# Fitting a minibinder to an acidic, aromatic site

How does a binder cover greasy side chains without stranding the charges beside them? The target, an NTP pyrophosphohydrolase MazG-like domain-containing protein from Bacteroidota, poses this problem with helices that mix aromatic and aliphatic residues with glutamates and aspartates. Burying hydrocarbon is generally favorable, while burying a carboxylate costs energy.

Target sequence: MEISALQKIVRDRYFENDSKRGIYHTALWFHEEVGELSSAIASGNVENAKEEFADVLMWLLTMANIMNIDMEEIITTYLNNPGKLPAK

Starting minibinder, 93 residues: SNYPHSFFERGPGPPLPAQRRELERQLARIRRDRVVTARLVEEAGRSTEPSGPSRRAAYQARLRTLYIMEDLAIRALRQVDENEAAEAAAASQ

The two are predicted to dock like this:
């Protein structure tokens, strides 16, 4: 499944409510979910980590939709321009 | 669930007053953590242990994150104010 197709599913189902809540509240929730993922990793709780990976990804795509960012387009642009990727 | 906002367990979004209360609780917690973390920065800075400088740097990074989270919560509360005003205006039409 392509990232743009996943973004479209999220947008089609949730965008009205997500847009009303707005980017700042959603970004705060995203930060907290990243904390939950980090906690699951630190505790070795593999099953919780799987759920937190999915939550983090889907909230990230929600923020991208609110900000009108096409993630597949941006990632493709950077992958096609290696000089723009961060140096190690 | 024990984590704040599972994407896959969405119910109807809470009404705006409940969103405000949640944000106010989060903001209060962030502000308390900021005060505690600032104290930890100072204590690590006074430490003579070899780990003092690295602990101080870690607490400073956390403090920067807490300031960003505070700004996000304040902006989210302003958005709730705007949404309440819009709902009130729509209701009077």
């Amino acid at each position: 499944m392509e990232i743009s197709a996943l973004q479209k599913i999220v947008r089609d189902r949730y965008f009205e409510n997500d847009s009303k809540r707005g980017i700042y509240h959603t970004a705060l929730w995203f930060h907290e979910e990243v904390g939950e993922l980090s906690s699951a990793i630190a505790s070795g709780n593999v099953e919780n980590a799987k759920e937190e990976f999915a939550d983090v990804l889907m909230w990230l795509l929600t923020m991208a939709n609110i900000m009108n960012i096409d993630m597949e387009e941006i990632i493709t642009t950077y992958l096609n321009n290696p000089g723009k990727l961060p140096a190690k | 669930s024990n984590y704040p906002h599972s994407f896959f367990e969405r119910g109807p979004g809470p009404p705006l007053p409940a969103q405000r209360r949640e944000l106010e609780r989060q903001l209060a917690r962030i502000r308390r953590d900021r005060v505690v973390t600032a104290r930890l920065v100072e204590e690590a800075g006074r430490s003579t242990e070899p780990s003092g400088p690295s602990r101080r740097a870690a607490y400073q990074a956390r403090l920067r994150t807490l300031y960003i989270m505070e700004d996000l919560a304040i902006r989210a509360l302003r958005q709730v104010d705007e949404n309440e005003a819009a709902e009130a205006a729509a209701a009077s039409q």

All structures and outcomes here are computed predictions, untested by experiment. Each design mutates the current lead, meaning the best binder so far, which is initially the starting sequence.

## Design 1: S6L and R10Y

In the binder's loop, S6 hydrogen-bonds to target D55. Binder R10 lies against target Y14 and W59 and forms a salt bridge with D18, close to the like charge of R21. Against the current lead, S6L with R10Y likely ties on binding and is not kept.

The pose shifts: L6 meets target W29 and W59, Y10 grazes target N17, and binder H5 loses its tryptophan contacts. Gains and losses may cancel.

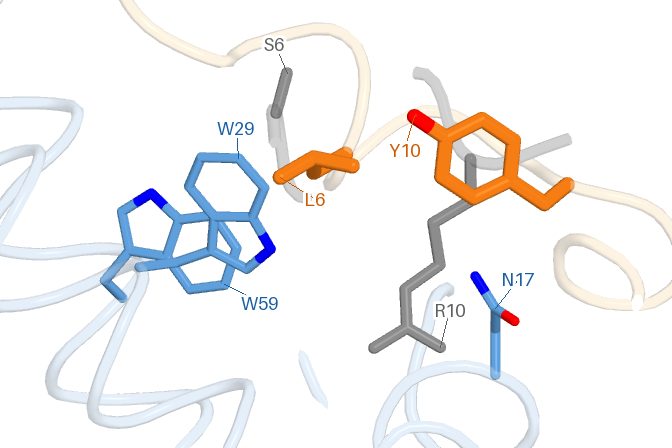
S6L and R10Y near target N17, W29 and W59, with the old binder overlaid on the new pose, old side chains gray, new ones orange and target residues blue. Throughout, dashed lines are the polar contacts of just the one model drawn; a bond that most other predictions lack is treated as absent in the text.

## Design 2: F7L and A73R

Binder loop residue F7 nestles among target V10, Y14, M58 and W59, its backbone hydrogen-bonded to D55. On binder helix 2, A73 brushes target L28. Applied to the current lead, F7L and A73R are predicted to strongly disfavor binding and are dropped.

No reliable pose emerges. Leucine may underfill the aromatic pocket, or arginine may bring bulk and charge against a hydrophobic surface, but the effects cannot be separated.

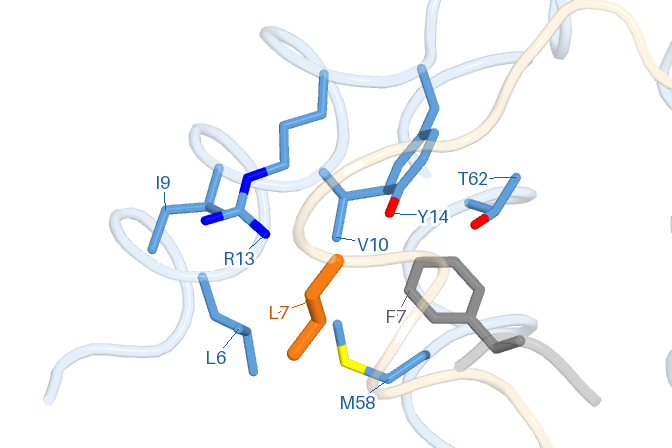
F7L overlaid on the earlier pose, among target residues including V10, Y14 and M58.

## Design 3: A76M

The binder is changed by A76M, where the helix 2 alanine rests against target Y24 and H25. Severe impairment of predicted binding follows, so alanine stays.

The complex cannot be modelled with confidence. Methionine is plausibly too large for this close approach between helices.

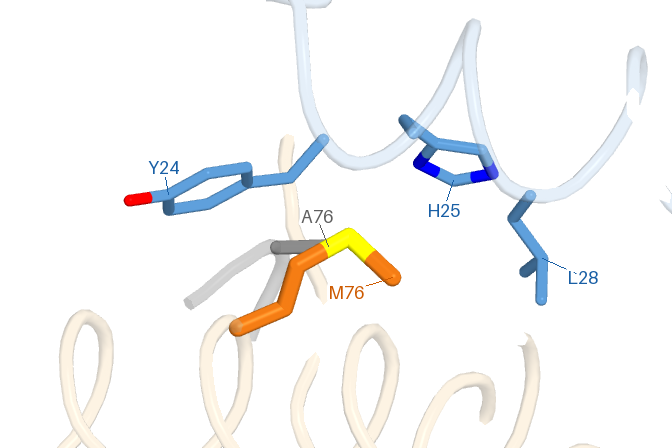
A76M beside target Y24, H25 and L28.

## Design 4: N83A

N83, on binder helix 2, hydrogen-bonds to the backbone of target K20. When N83A is introduced, predicted binding is essentially unchanged, and the current lead stands.

Alanine makes no lasting contact, while binder Q79 settles against target Y24. The lost bond may be worth little, or the new packing may compensate.

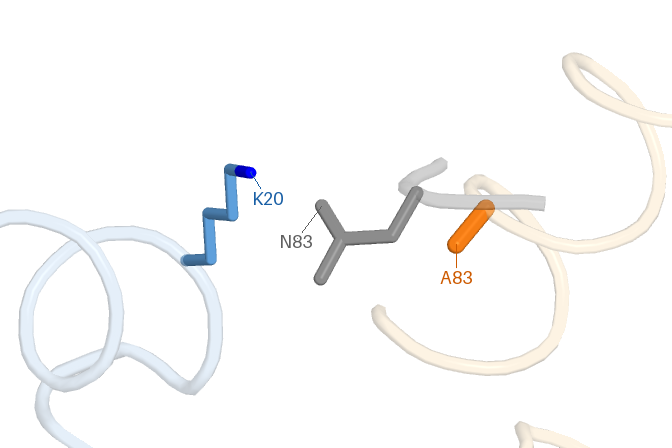
N83A near target K20.

## Design 5: L72A

L72, also on binder helix 2, contacts target Y24 and A27. Compared with the current lead, the binder carrying L72A shows about the same predicted affinity and is set aside.

Alanine touches target Y24 and L28, while binder M69 loses contact with L28. Leucine's full bulk appears unnecessary here.

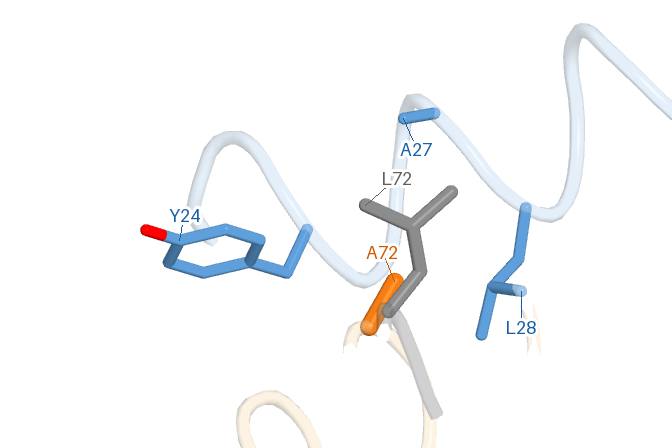
L72A with target Y24, A27 and L28.

## Design 6: L72I

L72I replaces the same leucine, against target Y24 and A27, with its beta-branched isomer. It likely ties with the current lead on binding, and leucine remains.

Isoleucine contacts target Y24 and L28, and binder Q19 reaches target H25. This position seems to accept several nonpolar shapes.

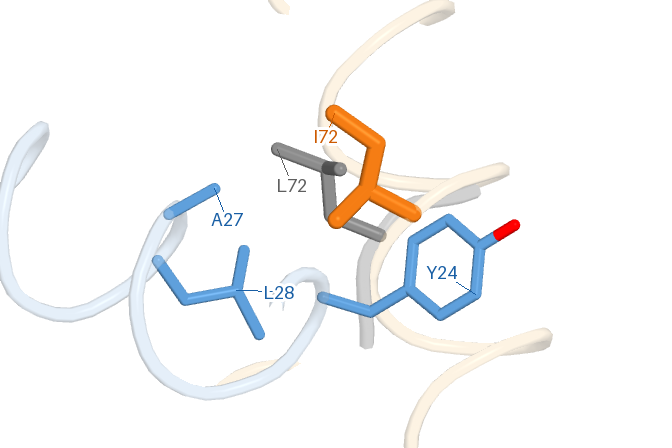
L72I with target Y24, A27 and L28.

## Design 7: H5D and E22I

Binder loop residue H5 leans on and hydrogen-bonds to target W29, and its backbone bonds to target W59. E22, on binder helix 1, also hydrogen-bonds to W29. Applied together, H5D and E22I are computed to be binding-neutral and are not retained.

Neither replacement holds a steady contact, but binder Y3 now lies against target H25 and W29, perhaps offsetting the losses.

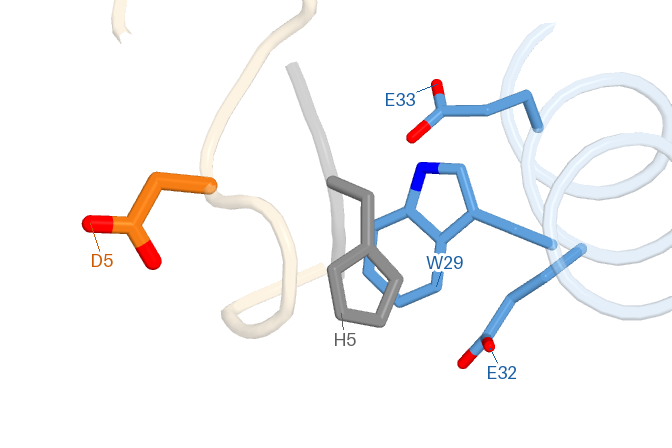
H5D near target W29, E32 and E33.

## Design 8: S6A and L72R

The binder is changed by S6A, removing the hydroxyl bonded to target D55, and L72R, replacing the leucine against target Y24 and A27. The predicted result is greatly impaired binding, and both are discarded.

There is no dependable pose. Since alanine and isoleucine are tolerated at position 72, a long, charged residue there is a reasonable suspect, although S6A may contribute.

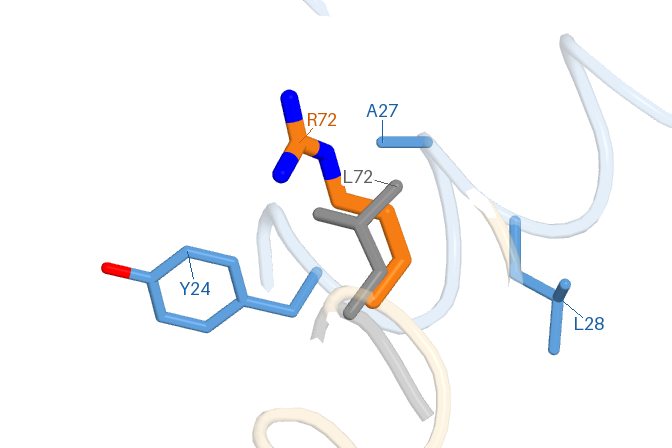
L72R beside target Y24, A27 and L28.

## Design 9: A73V

Binder A73 only skims target L28. When A73V enters the current lead, modelled binding stays much the same, so the mutation is not adopted.

Valine makes fuller contact with target L28, but binder M69 loses its own, and binder Q26 loses its hydrogen bond to target E32. Packing seems merely to be redistributed.

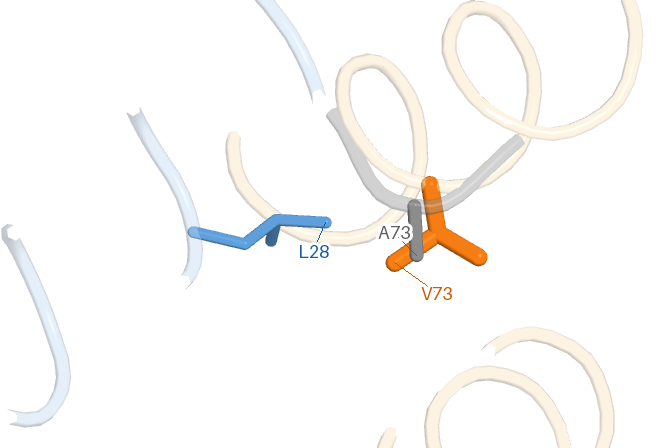
A73V next to target L28.

## Design 10: L23K

L23, on binder helix 1, sits against target H25. The binder carrying L23K shows no clear change in predicted affinity, leaving the current lead in place.

Lysine contacts target H25 and L28, and the backbone of binder A76 gains a hydrogen bond to H25. Lysine's hydrocarbon stem can probably stand in for leucine.

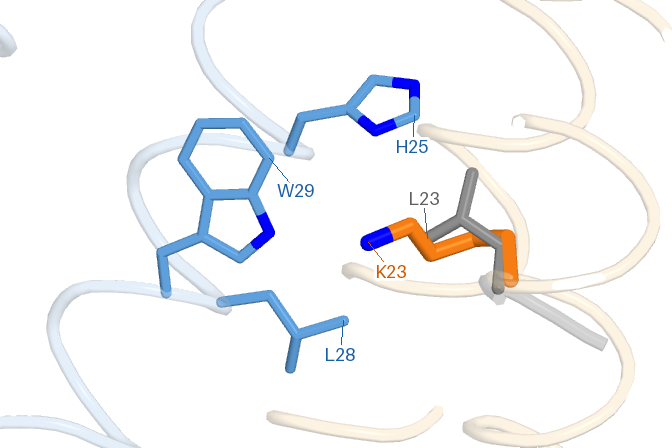
L23K near target H25, L28 and W29.

## Design 11: R75N

R75, on binder helix 2, lies along target Y24. Against the current lead, R75N likely ties on binding and is left out.

Asparagine keeps the tyrosine contact, suggesting that neither arginine's length nor its charge is essential.

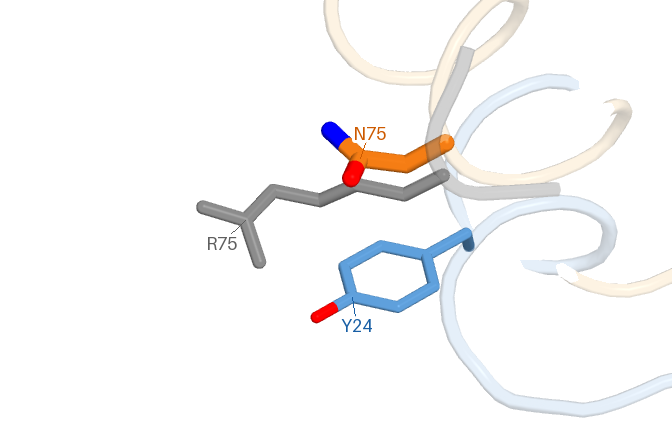
R75N beside target Y24.

## Design 12: H5W and A76L

Binder H5 engages target W29 and W59, while binder A76 abuts target Y24 and H25. Applied to the current lead, H5W and A76L are expected to disfavor binding and are rejected.

The pose is too uncertain to interpret. Crowding at position 76 would agree with A76M, but the bulky tryptophan could also be responsible.

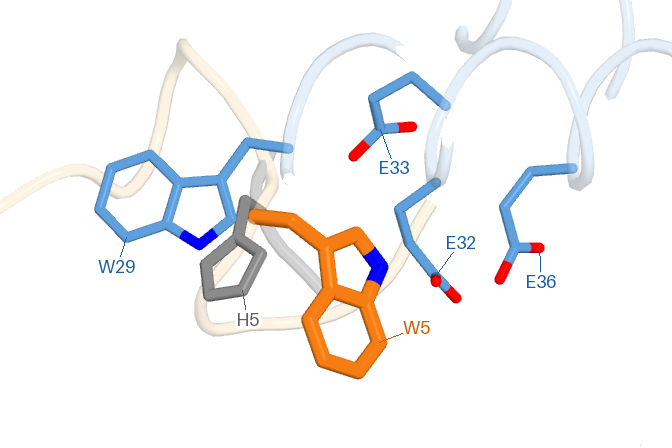
H5W among target W29, E32, E33 and E36.

## Design 13: F8W

The binder's loop is changed by F8W, where phenylalanine covers target A54, D55 and M58. No net effect on binding is predicted, and phenylalanine stays.

Tryptophan keeps the M58 contact and hydrogen-bonds to target D55, while the backbone of binder F7 loses its bond to that aspartate. This looks like an even exchange.

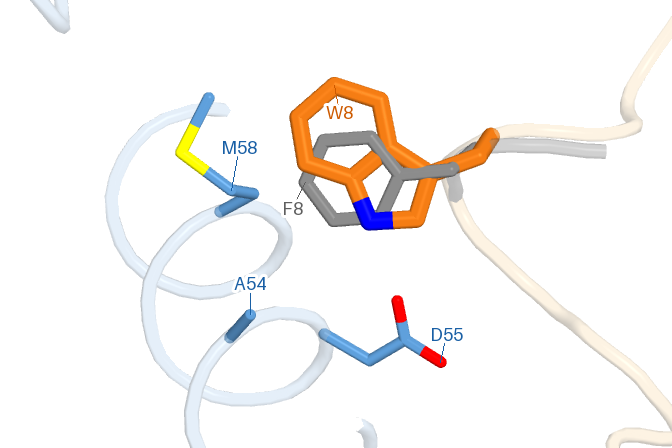
F8W with target A54, D55 and M58.

## Design 14: Y3S

Binder loop residue Y3 rests against target E36. When Y3S is introduced, predicted binding is greatly improved, and this design becomes the current lead.

Serine hydrogen-bonds to target E33 and D55. Binder H5 gives up its hydrogen bond to target W29 and settles against E32 and E33, while binder Q19 bonds to the backbone of target R21. A small hydroxyl-bearing residue probably fits among these carboxylates better than a large ring, replacing some of the hydrogen bonds they would make with water.

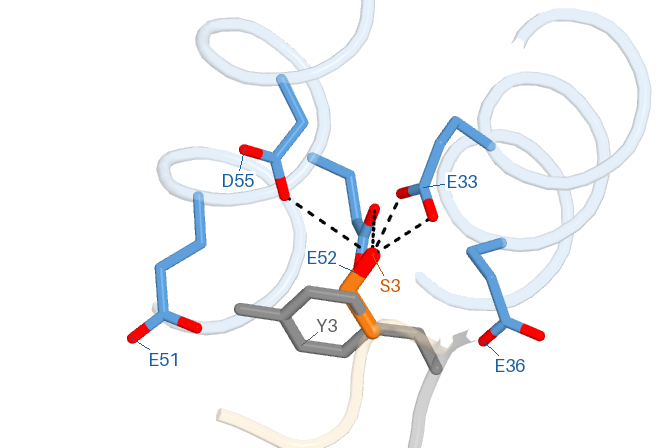
Y3S amid target E33, E36, E51, E52 and D55.

## Design 15: R10Q and G13L

Binder R10 touches target Y14 and W59 and pairs with D18, near positively charged R21. Further along the binder's loop, G13 scarcely reaches target N17. Compared with the current lead, the binder carrying R10Q and G13L shows a gain in predicted affinity, and both mutations join Y3S.

Q10 keeps the target Y14 contact, and L13 lies against target K20 and R21. Binder S6 gains a hydrogen bond to target D55, while binder Q19 releases target R21 and H25. Less charge repulsion, leucine covering the basic residues' hydrocarbon stems, or both could outweigh the lost salt bridge.

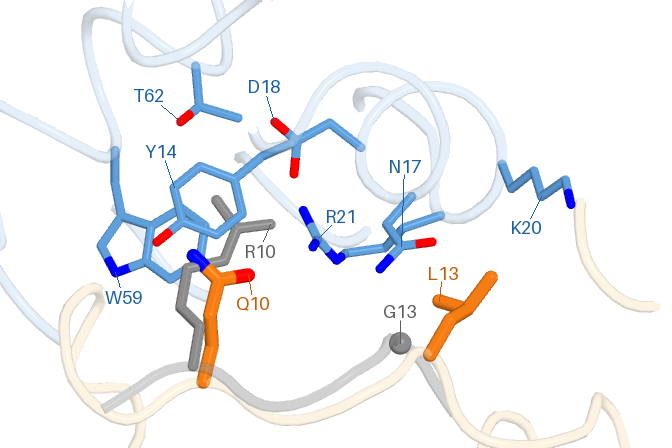
R10Q and G13L with target residues including Y14, D18, K20 and R21.

## Design 16: Q26S

Q26, on binder helix 1, contacts target L28 and hydrogen-bonds to target E32. Against the current lead, Q26S likely wins on binding and is carried forward.

Serine only grazes those residues. Binder P4 gains contact with target E33, and binder S6 loses its bond to target D55. The contacts do not readily explain the gain, though a shorter side chain might let the loop seat better.

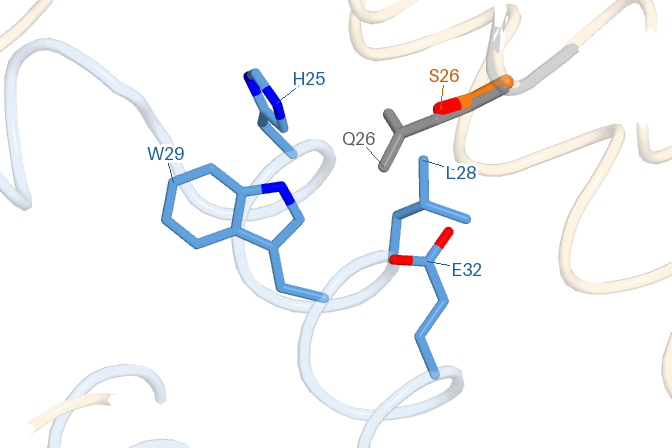
Q26S near target H25, L28, W29 and E32.

## What this target wants from a binder

The best design combines Y3S, R10Q, G13L and Q26S. It has a confidently modelled interface and is predicted to bind far better than the start.

Final sequence: SNSPHSFFEQGPLPPLPAQRRELERSLARIRRDRVVTARLVEEAGRSTEPSGPSRRAAYQARLRTLYIMEDLAIRALRQVDENEAAEAAAASQ

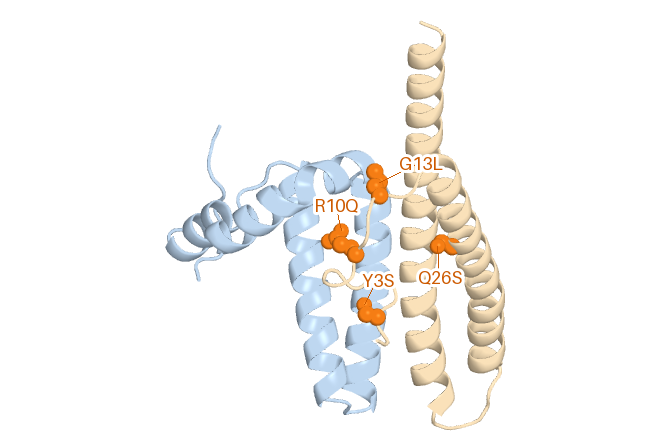
The final complex, with the target pale blue, the binder pale orange and the side chains of Y3S, R10Q, G13L and Q26S as orange spheres.

In the binder's loop, the predictions favor a small hydrogen-bond donor at position 3, facing target E33 and D55. Aromatic F7 occupies the pocket formed by target V10, Y14, M58 and W59, and position 8 accepts phenylalanine or tryptophan beside it. Neutral Q10 and hydrophobic L13 are favored as a pair near target Y14, K20 and R21.

On the binder's helices, the predictions favor serine over glutamine at 26, a small residue at 76 and a nonpolar one at 72. Binder R29 pairs with target E32, and binder M69 covers target L28 and H31, though neither is varied here. Binder positions 23, 75 and 83 tolerate the replacements tried.

The clearest thing to avoid is bulk at 76. Arginine at 72 or 73 and loss of the F7 ring are also suspect, but only on the evidence of paired mutations. Overall, the predictions favor compact polar groups toward the target's acids and well-fitted hydrocarbon against its nonpolar surfaces.